Mutating a nanobody against a bacterial PIN domain protein

A tyrosine on a helix, with valine, leucine and methionine following close behind, was the landmark of this site. The target was a bacterial PIN domain-containing protein, and the binder a 112-residue nanobody.

Target sequence: MGQIVALLDACVLYSAPLRDLFVQLAVDGVYQAKWTNQIHDEWIDSILKVRSDINRESLEYVRDLMNRHVADSMVEDYQSLIQNLILPDPKDRHILAAAIQVNARIITFNLVDFPTKILDCSNSLFHQ

Starting nanobody: EVQLVESGGGLVQAGGSLRLSCVASGITFRRLFMAWYRQPPGNERDWVATIRLGGTDYADSVKGRFTVSRDNAKNTLYLQMNSLEPEDTATYYCWDYSDFIWGQGTLVTVSS

The two are predicted to dock like this:
């Protein structure tokens, strides 16, 4: 039985305590974390909208550290899957497409926007 | 609310040493990535050193002279500065990459 593979949505990475927790767990080998450049851009853009005192370079440095410390975390080659996906919000298609590409579970707070069979155990970790 | 407080700055002769501390308060979880920056008088803040999981990184100008370390039990980041030069004169700031916040700074003055 293999290690759990989980794709982290931008809303999870936006939260400093959750970002640090999930990165630490992945580095410790508890699970295999996955994310994309678009996911990074989304949480970074979200922080920049409310924190005018932060420059993007500082956030991109954190992105680079996350990629450096979490082996095999970056998902690529999923974009061709997007056009065939039907979701309540089309902007969430890239999350589902990336999860399908690497057969990952999705960790998110936005359960309404994803098919329930893709979100198997993520709620048990973050019921709130 | 997370706050960073630096200490240990002061006046020192060239060739001397200082140890700076940065105490993080209001945190409930260990910070993965922290850094030291410095702002020389009349200039922009410059990166000095980063402590990360499994390692440290240093600006070329301080390699071999400065050492960053931390005590996770005390939530304290340290900067050991040896062989200080007048060009090291600056206000030194602690930086937290989790919440992207600065400390208040501690002034280091290196006299020739």

Residues are numbered sequentially along each chain, without an antibody scheme. Every structure and every mutation's effect came from computational prediction, not measurement.

The target's Tyr61, Val62, Leu65, Met66 and His69 lay along one helix, with Ala16, Pro17, Arg19, Asp20, Val23 and Gln24 forming another helical stretch and Arg51 and Ile54 in a loop. All mutations were in the nanobody, each made on the current lead, initially the starting sequence.

1. The L53F and I101D mutant was predicted to bind far less tightly than the current lead. In CDR2, Leu53 had rested against the target's His69 and hydrogen-bonded to it through the backbone, while Ile101 in CDR3 only grazed the target's Arg51. The mutant could not be placed reliably, so neither the larger ring nor the new charge could be singled out.

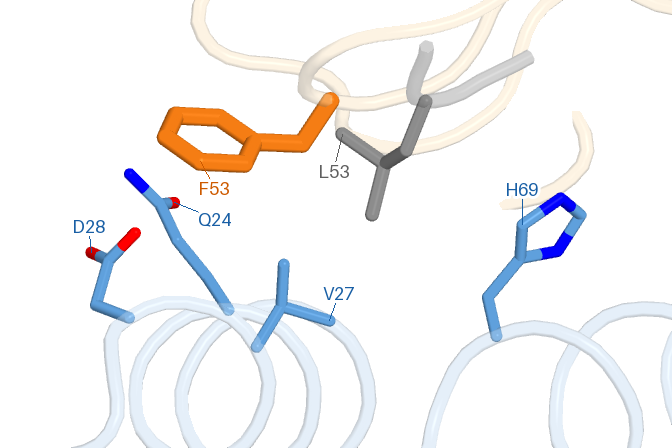
L53F near the target's Gln24, Val27, Asp28 and His69, with the old side chain gray, the new one orange and target residues blue. Throughout, dashed lines are the polar contacts of just the one model drawn; the text goes by what most predictions agree on, which may be fewer bonds.

2. R52Y, L53H and Y97L together improved predicted binding and became the current lead. Arg52 had sat close to the target's Arg68, and tyrosine kept its contact with His69 while plausibly relieving that repulsion. His53 gave up leucine's hold on His69 and skimmed the target's Gln24, Val27 and Asp28. Leu97, like the tyrosine before it, lay against the target's Tyr61 and Val62. Framework Trp47 also gained a hydrogen bond to Tyr61. The credit belonged to the set.

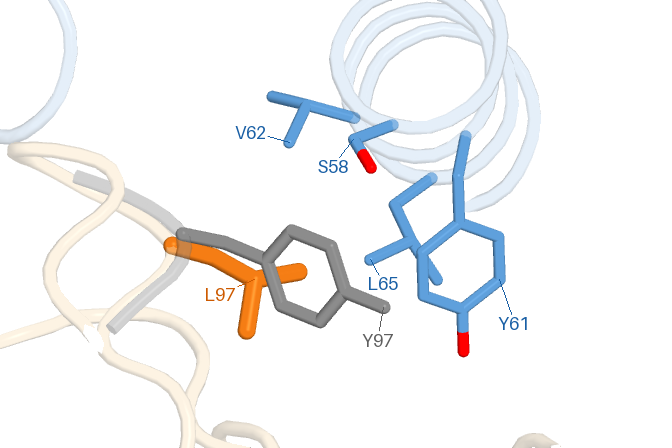
Y97L beside the target's Ser58, Tyr61, Val62 and Leu65.

3. With F29Y, predicted binding held steady, and the lead was retained. In CDR1, Phe29 had covered the target's Ala16, Pro17 and Asp20. Tyrosine kept Pro17 and Asp20, but its hydroxyl made no hydrogen bond to the target in this mutant.

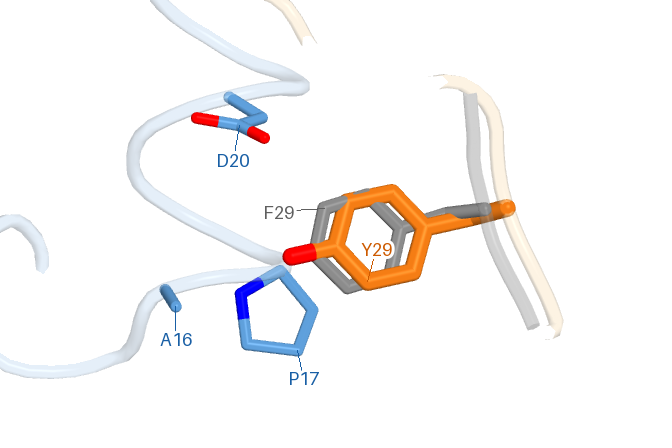
F29Y beside the target's Ala16, Pro17 and Asp20.

4. The S98D mutant was expected to bind much more weakly and had no dependable modelled position. Ser98 in CDR3 had hydrogen-bonded to the target's Asp20 and, through the backbone, to Arg19. Aspartate probably replaced a hydrogen-bond donor with a negative charge that Asp20 would repel.

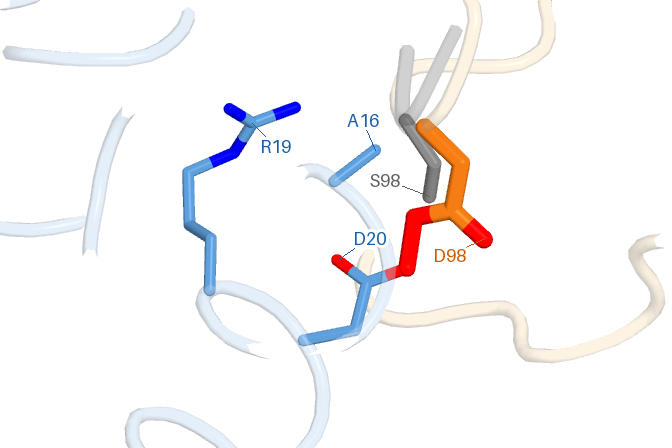
S98D beside the target's Ala16, Arg19 and Asp20.

5. L97Y with F100I was a setback for predicted binding. Tyr97 touched the target's Val62 and Met66, where leucine had touched Tyr61 and Val62. Ile100 preserved phenylalanine's backbone hydrogen bond to the target's Arg51 and its contacts with Ile54, Leu59 and Val62. Nanobody Trp95 gained contacts along the Tyr61 helix, but Leu32 lost a backbone hydrogen bond to Asp20, suggesting that the interface had shifted.

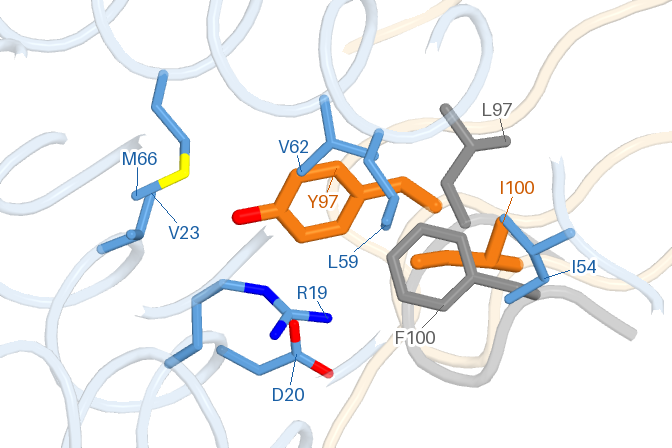
F100I and L97Y among the target's Arg19, Asp20, Val23, Ile54, Leu59, Val62 and Met66.

6. For F100L, computed binding strength stayed about the same, leaving the lead in place. Leucine kept the backbone hydrogen bond to the target's Arg51 and the contacts with Ile54 and Leu59, exchanging Val62 for Ser58. This hydrophobic patch apparently did not require an aromatic ring.

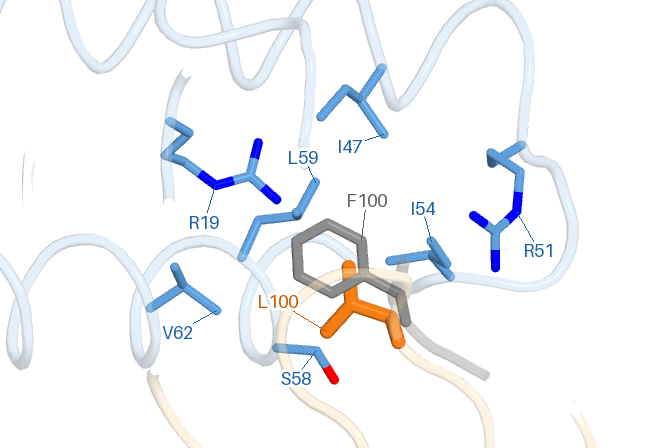
F100L among the target's Arg51, Ile54, Ser58, Leu59 and Val62.

7. The T50S and D99F mutant was predicted to bind far more weakly. Thr50 had hydrogen-bonded to the target's Tyr61, and Asp99 had made a backbone hydrogen bond to its Arg51. Serine retains a hydroxyl, so exchanging a small acid for a bulky ring was the more drastic change, but no trustworthy complex emerged to show which mattered.

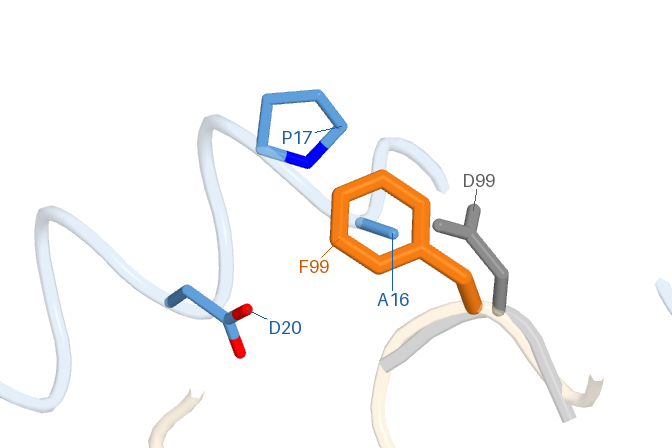
D99F near the target's Ala16, Pro17 and Asp20.

8. R31H was a large loss for predicted binding. Both arginine and histidine at this CDR1 position only brushed the target's Asp20, although nearby Phe29 lost its contacts with Ala16, Pro17 and Asp20. Arginine may have supported the loop or attracted Asp20 from a distance, but its own contacts did not explain so large a drop.

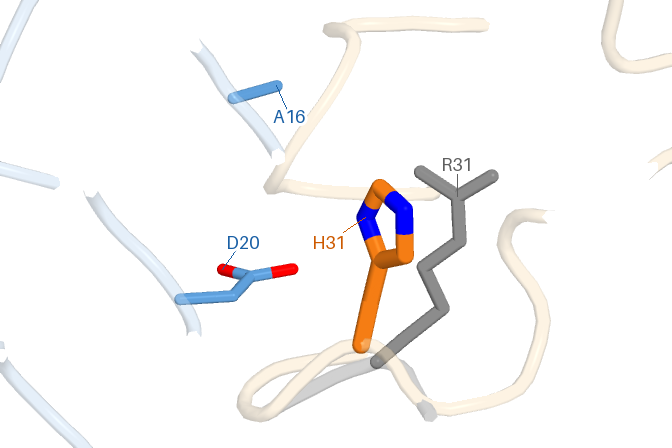
R31H near the target's Ala16 and Asp20.

9. With Y52V and L97Y, predicted binding weakened. Val52 still touched the target's His69, and Tyr97 still met Tyr61 and Val62. However, nanobody Trp47 lost its hydrogen bond to Tyr61, and Phe33 traded His69 for Val62 and Met66. Both mutants restoring Tyr97 had fallen behind, hinting that leucine fitted better, though each carried another mutation.

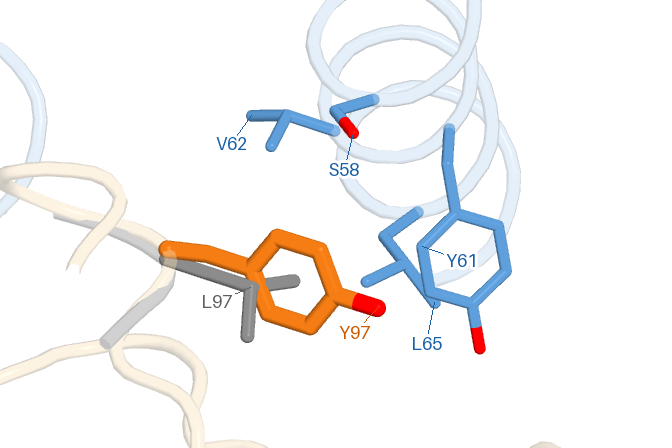
L97Y beside the target's Ser58, Tyr61, Val62 and Leu65.

10. The R30L and F33D mutant was expected to bind about as tightly as the lead and was not kept. Position 30 remained peripheral, just reaching the target's Asp20. Asp33 made no lasting contact, whereas phenylalanine had lain against the target's Leu65 and His69. Meanwhile, nanobody Tyr52 gained Leu65 and Met66, and His53 gained Asp20, perhaps offsetting contacts lost across CDR1.

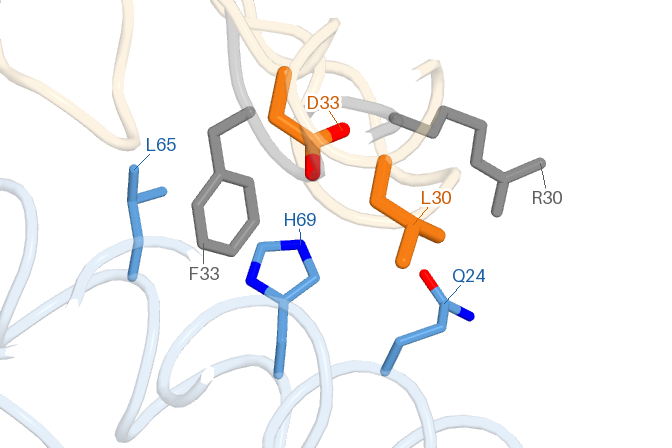
F33D and R30L near the target's Gln24, Leu65 and His69.

11. F33L, T50I and F100I together were a severe setback for predicted binding, with no reliable arrangement of the complex. The original residues had engaged the target's Leu65 and His69, its Tyr61, and its Ile54 patch, respectively. Isoleucine at 50 lacks the hydroxyl to bond with Tyr61, a possible cause that the triple mutant could not isolate.

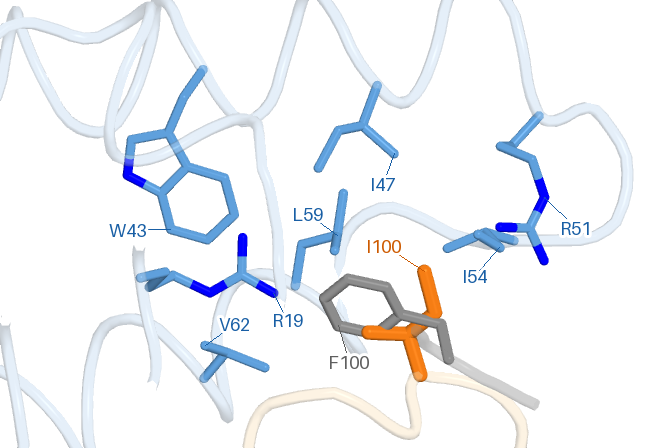
F100I among the target's Arg19, Ile47, Arg51, Ile54, Leu59 and Val62.

12. With F33N, predicted binding strengthened, and this mutant became the current lead. Asparagine abandoned phenylalanine's contacts with the target's Leu65 and His69 and only grazed Asp20. Nanobody Thr50 gained Leu65, and Tyr52 gained Val23 and Leu65, although Phe29 lost its hold on the target. As with Asp33, removing the ring seemed to let CDR2 settle closer. A mutation can evidently help by making room for its neighbours.

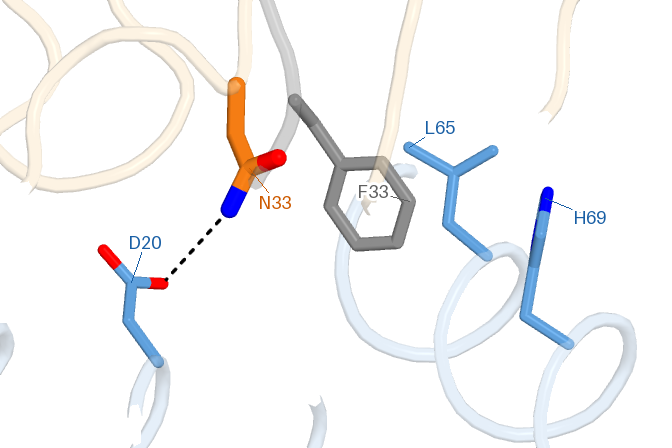
F33N near the target's Asp20, Leu65 and His69.

13. The H53K mutant was predicted to bind far less tightly and could not be positioned with confidence. In the current lead, His53 nestled against the target's Asp20, Val23 and Gln24 and hydrogen-bonded to Gln24. Lysine might look attractive beside an aspartate, but its long, flexible chain probably could not reproduce the compact ring's fit.

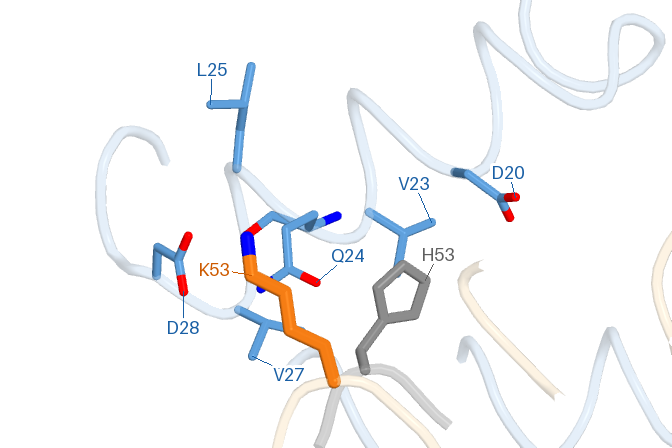
H53K laid onto the earlier design's pose, near the target's Asp20, Val23, Gln24, Val27 and Asp28.

14. Y52R with H53K was also a large loss for predicted binding, again without a dependable complex. Besides removing His53, it took away Tyr52, which spanned the target's Val23, Leu65, Met66 and His69, and risked renewed repulsion from Arg68. Since H53K alone had been so damaging, arginine's share remained unknown.

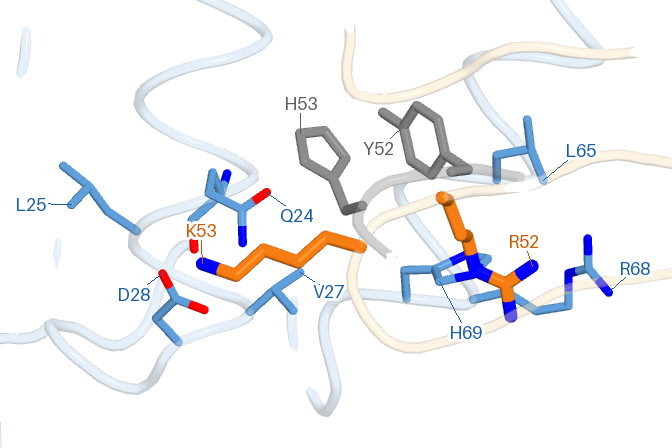
Y52R and H53K laid onto the earlier design's pose, near the target's Gln24, Asp28, Leu65, Arg68 and His69.

15. For T50Q with F100M, computed binding strength fell sharply, and the mutant's placement was uncertain. Thr50 had bonded to the target's Tyr61 and touched Leu65, while Phe100 had sat among Arg19, Ile47, Ile54, Leu59 and Val62. Glutamine may have been too long, or methionine too flexible. Every mutant replacing Thr50 had fared badly, but none had changed it alone.

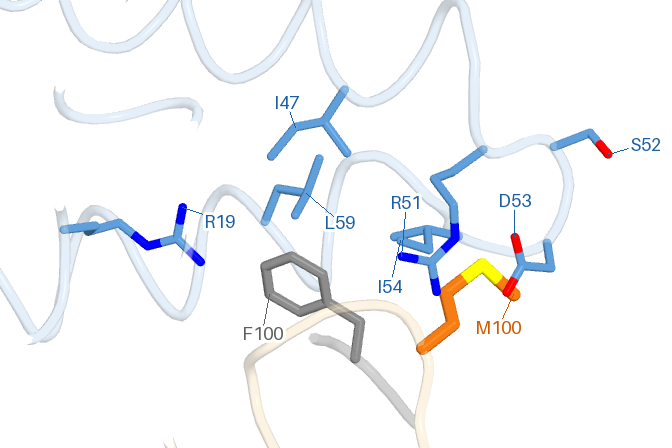
F100M laid onto the earlier design's pose, near the target's Arg19, Ile47, Arg51, Ile54 and Leu59.

16. The F29Y and G55S mutant was predicted to bind more tightly and became the current lead. Where Phe29 had made no persistent contact, tyrosine lay against the target's Pro17 and Asp20 and hydrogen-bonded to Asp20 and the backbone of Ala16. Ser55, like glycine, only skimmed the target's His69. The contacts pointed to tyrosine, but F29Y had been neutral in an earlier lead, so the gain may have depended on Asn33, Ser55 or both.

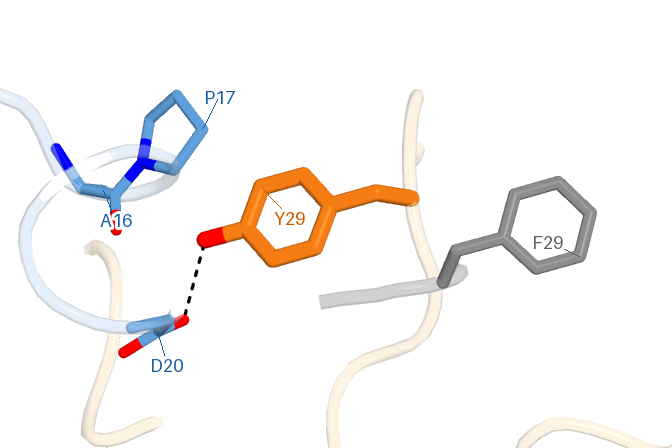
F29Y beside the target's Ala16, Pro17 and Asp20.

17. Y29I with Y52P was a large loss for predicted binding and yielded no credible complex. Isoleucine could not supply Tyr29's side-chain hydrogen bonds to the target's Ala16 and Asp20. Proline removed the broad ring covering the target's Val23, Leu65, Met66 and His69, and may have distorted CDR2. Either could have been responsible.

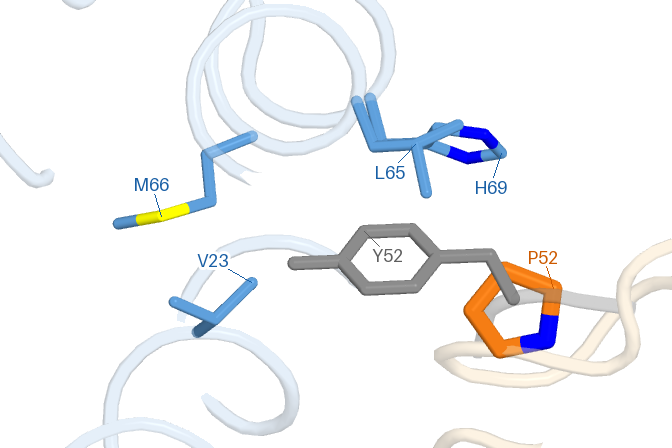
Y52P beside the target's Val23, Leu65, Met66 and His69.

The best design overall was mutant 16, carrying F29Y, F33N, R52Y, L53H, G55S and Y97L. It was predicted to bind far better than the starting nanobody, with a confidently modelled interface.

Final nanobody: EVQLVESGGGLVQAGGSLRLSCVASGITYRRLNMAWYRQPPGNERDWVATIYHGSTDYADSVKGRFTVSRDNAKNTLYLQMNSLEPEDTATYYCWDLSDFIWGQGTLVTVSS

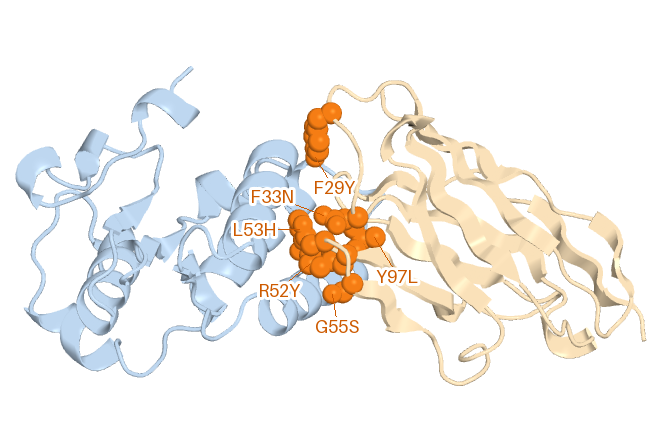
The whole final complex, with the target pale blue, the nanobody pale orange and side chains that differ from the start as orange spheres.

The predictions favored hydrophobic cover along the target's Tyr61 helix: nanobody Trp95 and Leu97 against Tyr61, and Tyr52 bridging from Leu65, Met66 and His69 to Val23, with Trp47 and Thr50 hydrogen-bonding to Tyr61. The patch at the target's Ile54 and Leu59 suited phenylalanine or leucine at nanobody position 100, with backbone hydrogen bonds from positions 99 and 100 to Arg51. Around the target's Asp20 and Gln24, the predictions favored hydrogen-bonding side chains at Tyr29, His53 and Ser98. Away from direct contact, they preferred a small, neutral asparagine at 33 and the original arginine at 31.

The clearest things to avoid were aspartate at nanobody position 98, lysine at 53 and histidine at 31. Replacing Thr50, restoring Tyr97 or placing a positive charge near the target's Arg68 also looked unfavorable, though that evidence came only from combined mutations.